# Fitting a helical minibinder to a polysaccharide export protein

The site on this gammaproteobacterial polysaccharide export protein poses a problem of mixed chemistry. Its strands, loops and helices place hydrophobic side chains next to charged ones and exposed backbone. A binder has to cover the nonpolar surface while compensating any polar group that it cuts off from water.

The target sequence is: MRIRTLLPALLLGLLLPATGMAEGYGIQPGDVLEISVWREEDLAREVLVRPDGGISFPLVGDLQAQGRTVAELRQTIAERLQKYIPDPEVTVAVKQIAGNTVFVIGKVARPGAFIMSQPMDVMQALSMAGGTTTFAALNKIKVLRRADGRETAIPFRYAEVEAGENLEQNILLRPGDVVVVP

The starting design is a helical minibinder of 67 residues: SSYAEVLREFKFVQLFKEVIEVVEYLRKKGYSREETRKLVEDFVKGEPDFEKYKQVIEEKLDELDRQ

A model of the two together, with the target as the first chain:
Amino acid sequence: MRIRTLLPALLLGLLLPATGMAEGYGIQPGDVLEISVWREEDLAREVLVRPDGGISFPLVGDLQAQGRTVAELRQTIAERLQKYIPDPEVTVAVKQIAGNTVFVIGKVARPGAFIMSQPMDVMQALSMAGGTTTFAALNKIKVLRRADGRETAIPFRYAEVEAGENLEQNILLRPGDVVVVP
Amino acid sequence: SSYAEVLREFKFVQLFKEVIEVVEYLRKKGYSREETRKLVEDFVKGEPDFEKYKQVIEEKLDELDRQ
């Protein structure tokens, strides 16, 4: 007697796609949200979810977005806006999903989130952020990395790498890494 | 220099820009200088850089009043 392994696998596959589509997307660090309020065009904007999972929005202030659905975030924003706007109609949409994203912050020309379409090292991430600014502490740059609940700070001495020395510190970045330029 | 300090600086840059915009928004909606100051201070109350925000609020209010 032969077991029909194809039938159980087909049934599981068909059920998983159908049922899995009902679950909401959880907002993640690096996502870009589009938030607007009906008839309040001065409030409409794109909002970057920070590495700490938080966002900021005018009149609302700071709030935790990571792990929430769009609907949950919309409701919280609407509740906080009622103090200023009666019965606010808030729209929240994920404009860009964080994928292979790193952050560059501090004394760079364009701090923000950057997509890694190709393997990216620290020097390349700094270049994508428009380079360091005049008063940057180039030998105090750090790569903050979170993996398996652990946080590490990896030093990066720009002057050494620029001079072609100790090039091993020009590491490849991983999704979620934060390059900090003091 | 700690991880928490870095994230606080990143948050400060975002929130600083919003403080300026909230002052402009409330004044455009007809709130008085005093009402605007109080509401925007409440918006950022409890933030580590609260005194810096108070200074920015006053500077922006002065700028708008010169128009």

All structures here are computed rather than measured, as is every verdict on whether a mutation strengthens, weakens or maintains binding. Each candidate is made from the running best and compared with it, and its mutations are carried forward only if it is superior.

## The binder's N-terminal end and second helix

S1W puts a large aromatic side chain on the binder's first residue, and the candidate is level with the start by the score. The starting design has no reliably predicted position on the target, so there are no earlier contacts to compare. W1 lies against target V180 and P182, but this contact from a terminal loop brings no clear benefit, and serine stays.

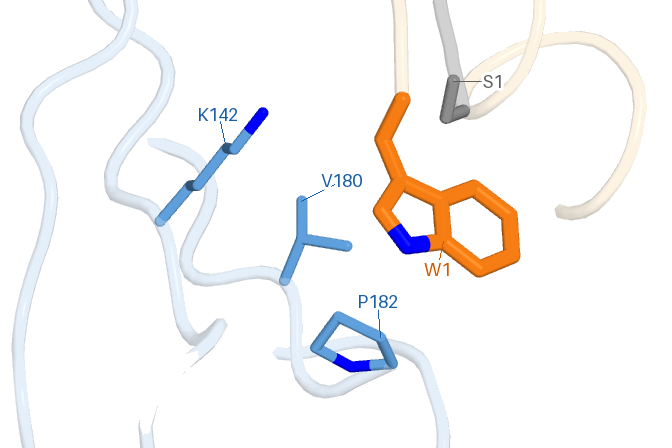
S1W is shown with target K142, V180 and P182, with the old side chain in gray, the new one in orange and target residues in blue. Each close-up shows one of several predicted models, with close polar atoms joined by dashes; the description keeps to bonds found in a majority of the models.

K11Q, in the first helix, is inferior by the score. The mutation exchanges a positive charge for a shorter, neutral amide. Neither version can be placed on the target with confidence, so contacts cannot explain the loss.

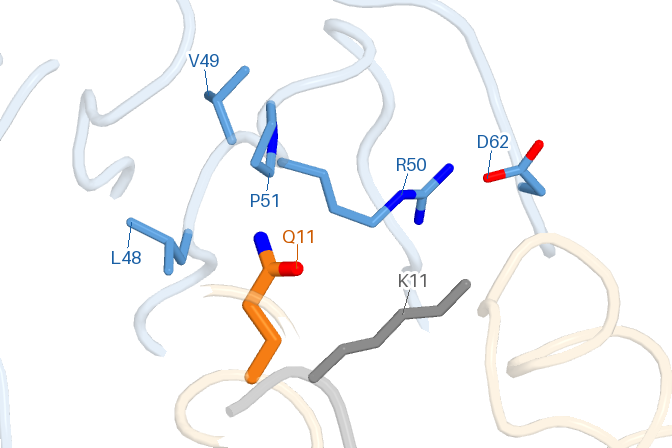
K11Q is shown with target L48, V49, R50, P51 and D62.

With F43I, in the second helix, the modelled interface improves greatly. The binder now takes up a defined position, with I43 resting against L59 in a target loop. Both side chains are hydrophobic, so shape is the likely difference: a compact, branched isoleucine may fit beside the leucine where a broad ring cannot. This candidate becomes the running best.

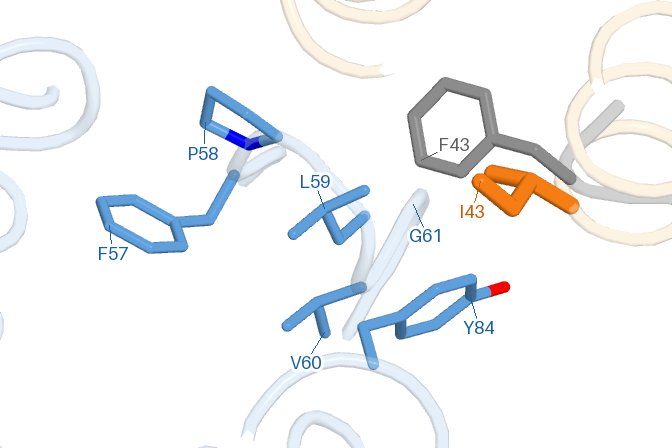
F43I is shown with target F57, P58, L59, V60, G61 and Y84.

Back in the first helix, L7K makes the modelled interface deteriorate. L7 touches target P51 and D52. The lysine keeps the D52 contact and forms a salt bridge with target E151, but it leaves P51 and brings its charge close to target R146. Repulsion and lost nonpolar contact probably outweigh the new ion pair.

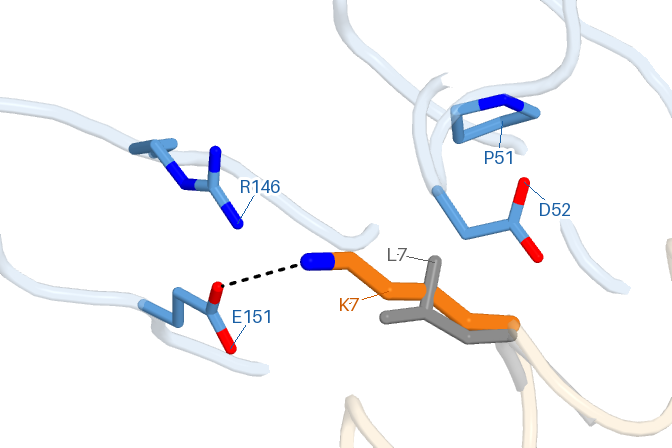
L7K is shown with target P51, D52, R146 and E151, with the old binder laid onto the new pose.

I43N is inferior to the running best by the score. Asparagine gives up the isoleucine's packing against target L59 and instead forms a hydrogen bond to that residue's backbone. The two side chains are similar in size, which suggests that this position needs nonpolar character as well as a compact shape. I43 is retained.

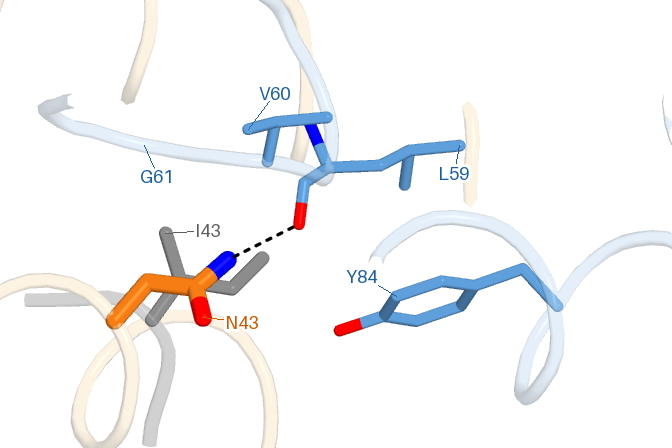
I43N is shown with target L59, V60, G61 and Y84.

## The third helix and the contacts near the target's helices

K52L, in the binder's third helix, leaves the score essentially unchanged. Neither lysine nor leucine makes a lasting contact with the target, so the added hydrophobic surface has no partner there. Elsewhere, binder E18 loses its contact with target P58 at no evident cost. The mutation is not kept.

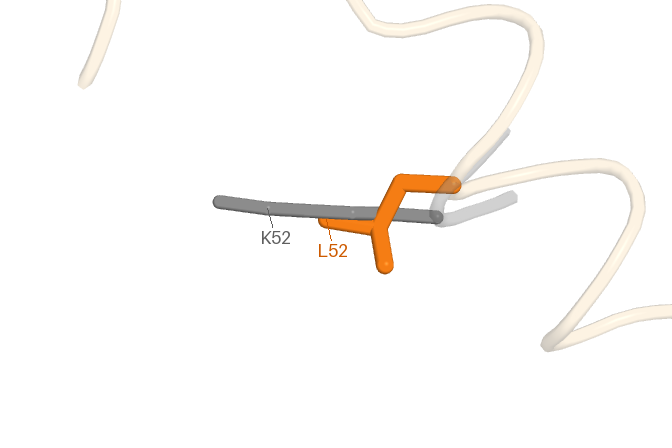
K52L is shown with no target residue close enough to be drawn.

The modelled interface deteriorates with Y25R, late in the first helix. Y25 forms a hydrogen bond with target E40 and lies against E40, L43 and L59. Arginine still reaches both leucines and makes salt bridges with target E40 and D42, while the binder's own D42 pairs with target K83.

However, binder K28 loses its salt bridge to target D42, and binder F10 and L26 part from target L48 and L59, respectively. Arginine may compete with K28 for the same acid, and it may cover the leucines less well than a flat ring does.

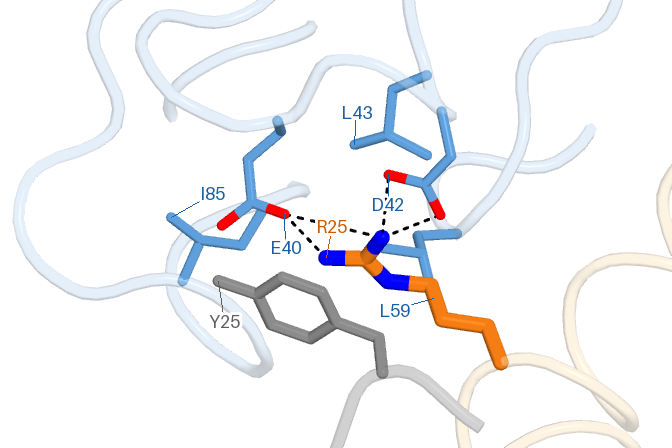
Y25R is shown with target E40, D42, L43, L59 and I85.

L39F, in the second helix, is inferior by the score. Both side chains meet target Y84, so the larger ring finds no new partner, and the distant contact between binder F10 and target L48 disappears. The extra bulk may shift the way the binder sits, although the local contacts do not settle the matter.

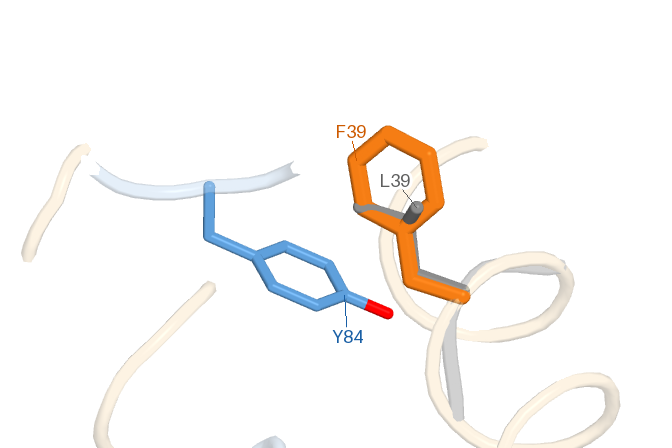
L39F is shown with target Y84, with the old binder laid onto the new pose.

## Along the binder's first helix

The double mutation F10I+E21A is superior by the score. F10 touches target L48, R50 and P51, whereas I10 keeps R50 and P51 and exchanges L48 for I105. At binder position 21, a salt bridge to target R45 gives way to an alanine that only grazes R45 and P58. Between the two sites, binder Q14 and L15 come into contact with target S56, and Q14 forms a hydrogen bond to its backbone.

Smaller side chains may let the helix settle closer to this target strand. Neither mutation is tested alone, so the credit cannot be divided, and both are carried forward.

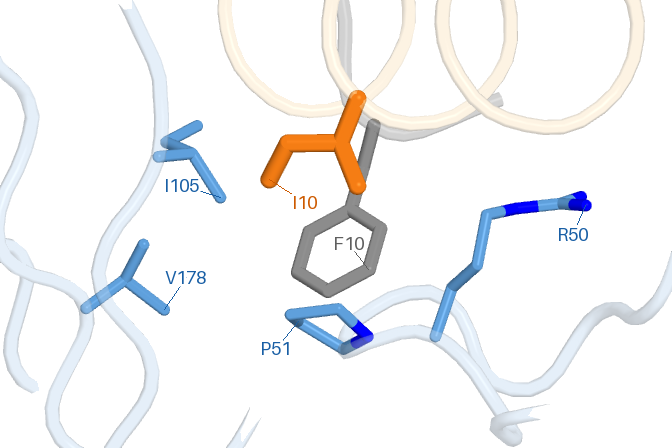
F10I is shown with target R50, P51, I105 and V178, with the old binder laid onto the new pose.

I10M changes the same position again, and the modelled interface improves. Methionine keeps target P51 and I105 and drops the contact with R50, so the gain does not come from a longer list of partners. One possibility is that its flexible, unbranched chain fits this nonpolar patch more closely. Methionine also generally suits a helix better than isoleucine does. M10 joins the running best.

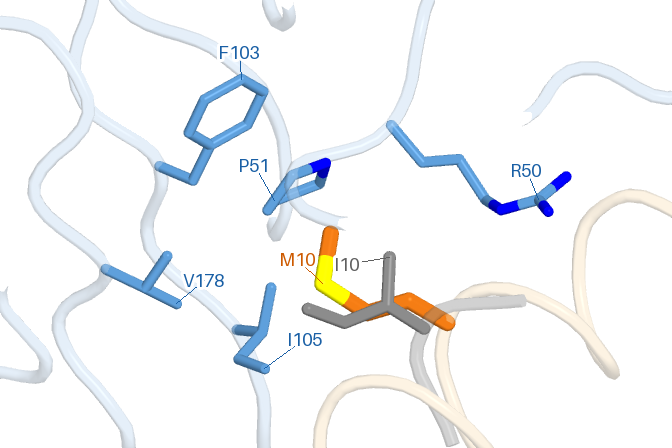
I10M is shown with target R50, P51, F103, I105 and V178.

Y25W is comparable to the running best by the score. Tryptophan preserves the hydrogen bond to target E40 and the contacts with E40, L43 and L59, and it extends to target Y84 and I85. Binder E18 also gains packing against target R45. The wider footprint brings no clear advantage, so tyrosine stays.

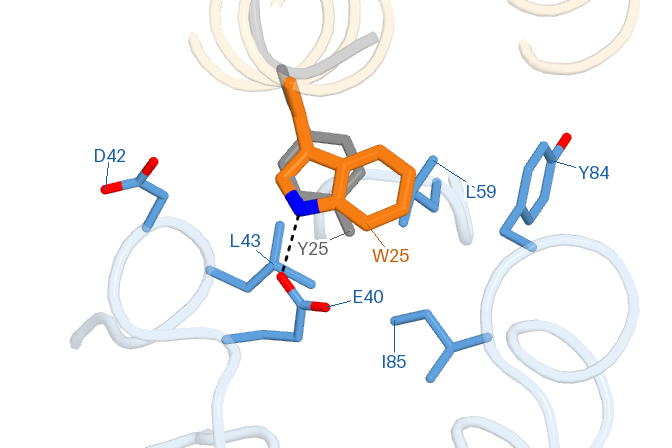
Y25W is shown with target E40, D42, L43, L59, Y84 and I85.

With V6E, the score holds steady. V6 sits against a hydrophobic cluster of target I105, L144 and V180, whereas the glutamate has no persistent partner. Binder E18 again picks up packing against target R45. The valine's contacts look useful, yet they appear dispensable or are offset elsewhere. The running best keeps V6.

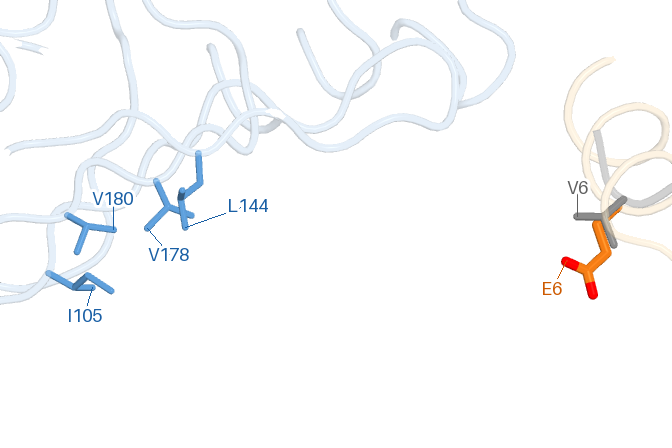
V6E is shown with target I105, L144, V178 and V180.

## Around the target's P58 and L59 loop

V22S, in the first helix, is superior by the score. Valine offers target L59 only nonpolar contact. Serine stays against that residue and adds a hydrogen bond to its backbone. Further contacts appear along the helix: binder L15 with target D62, binder A21 with target P58, and binder L26 with target Y84.

A small hydroxyl side chain plausibly satisfies the loop's backbone while allowing a closer approach. The comparison with I43N is useful, because that mutation also bonds to the L59 backbone but sacrifices its packing to do so. S22 is carried forward.

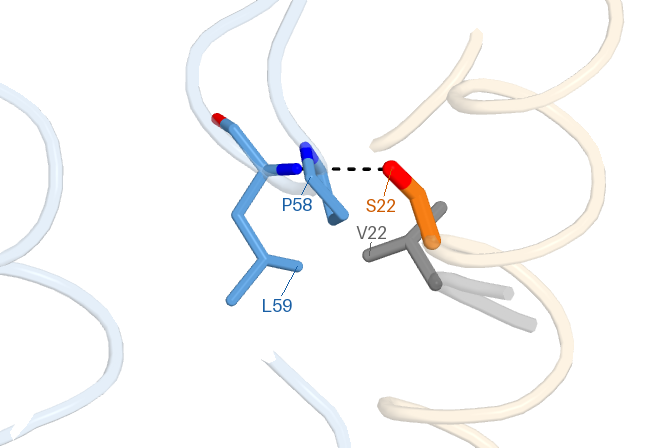
V22S is shown with target P58 and L59.

Y25F makes no appreciable difference to the score. Removing the hydroxyl removes the hydrogen bond to target E40, but the ring still covers E40, L43 and L59 and also reaches I85. Binder Y3, Q14 and L15 lose contact with target R146, I55 and D62, respectively. Taken with the arginine and tryptophan candidates, this suggests that the ring matters more than the hydrogen bond. Y25 remains.

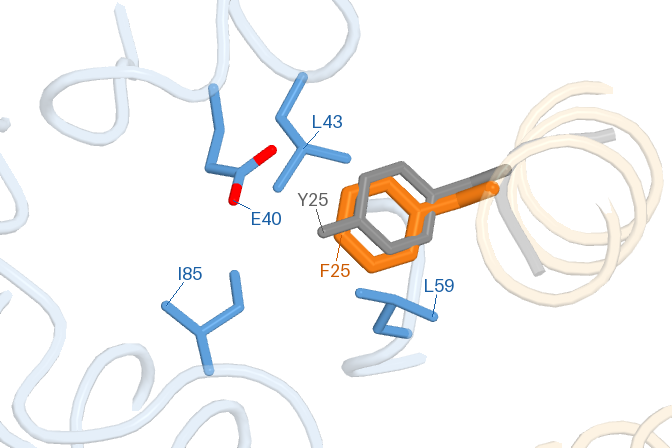
Y25F is shown with target E40, L43, L59 and I85.

The charge reversal E18R is on a par with the running best by the score. E18 makes a salt bridge with target R45 and lies along S56, F57 and P58. Arginine keeps that packing, rests against R45 despite their like charges, and forms a hydrogen bond to the S56 backbone. Nearby, binder Q14 gains a hydrogen bond to S56 but loses packing against it and target I55. These gains and losses may roughly cancel, and the mutation is not adopted.

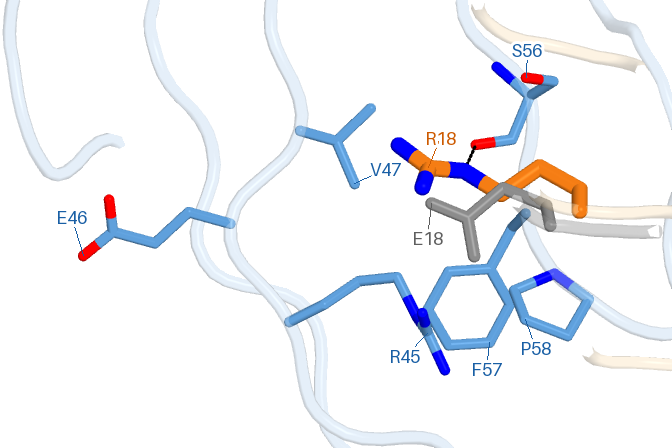
E18R is shown with target R45, E46, V47, S56, F57 and P58.

Y25W, now in a binder that carries S22, is again level by the score. As before, the indole keeps the tyrosine's interactions and adds target Y84 and I85, while binder Q14 this time loses contact with target I55. In both settings, the larger ring is tolerated without a clear reward, and tyrosine is kept.

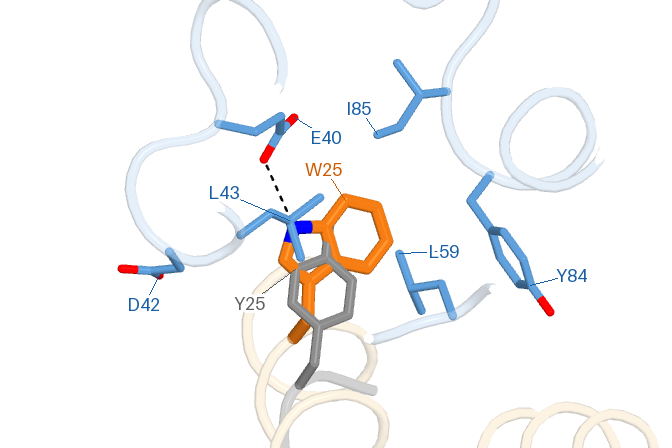
Y25W is shown with target E40, D42, L43, L59, Y84 and I85.

## The interface as a whole

The best design overall carries F10M+E21A+V22S+F43I. It is far superior to the start by the score, and its interface is predicted with confidence.

Its sequence is: SSYAEVLREMKFVQLFKEVIASVEYLRKKGYSREETRKLVEDIVKGEPDFEKYKQVIEEKLDELDRQ

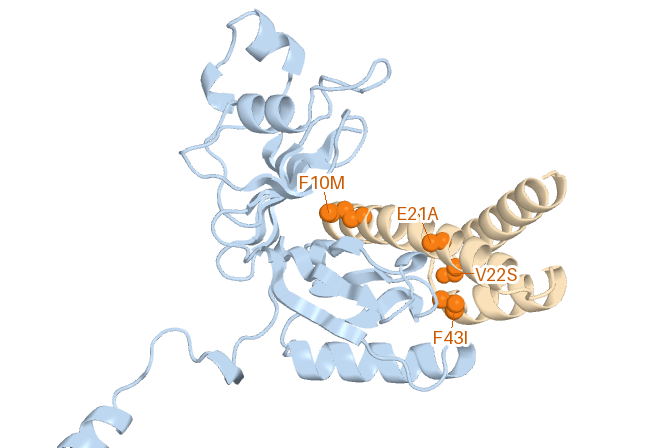
The whole final complex is shown with the target in pale blue, the binder in pale orange and the side chains that differ from the start as orange spheres.

The predictions favor a binder that lays its first helix along the target's strands and gathers several side chains around target L59. There, binder position 43 does best with a compact aliphatic residue, and position 22 with a small one that can bond to the backbone while staying in close contact. Position 25 calls for an aromatic ring, with tyrosine, phenylalanine and tryptophan about equally suitable. Leucine is preferred to phenylalanine at position 39, against target Y84.

Around target P51, the predictions favor nonpolar side chains: leucine at binder position 7 and methionine at position 10, which in the final model also meets target F103 and I105. Between the two patches, binder Q14 forms hydrogen bonds to target R50 and the backbone of L48 and S56, though no candidate tests it. Binder K11 pairs with target D62 in the final model, a possible reason to keep its charge. Alanine is accommodated at position 21, and positions 6 and 18 tolerate the substitutions tried.

The predictions disfavor phenylalanine at binder positions 39 and 43, a positive charge beside target R146, and polar replacements at positions 7, 25 and 43 that gain a hydrogen bond or salt bridge at the expense of nonpolar packing.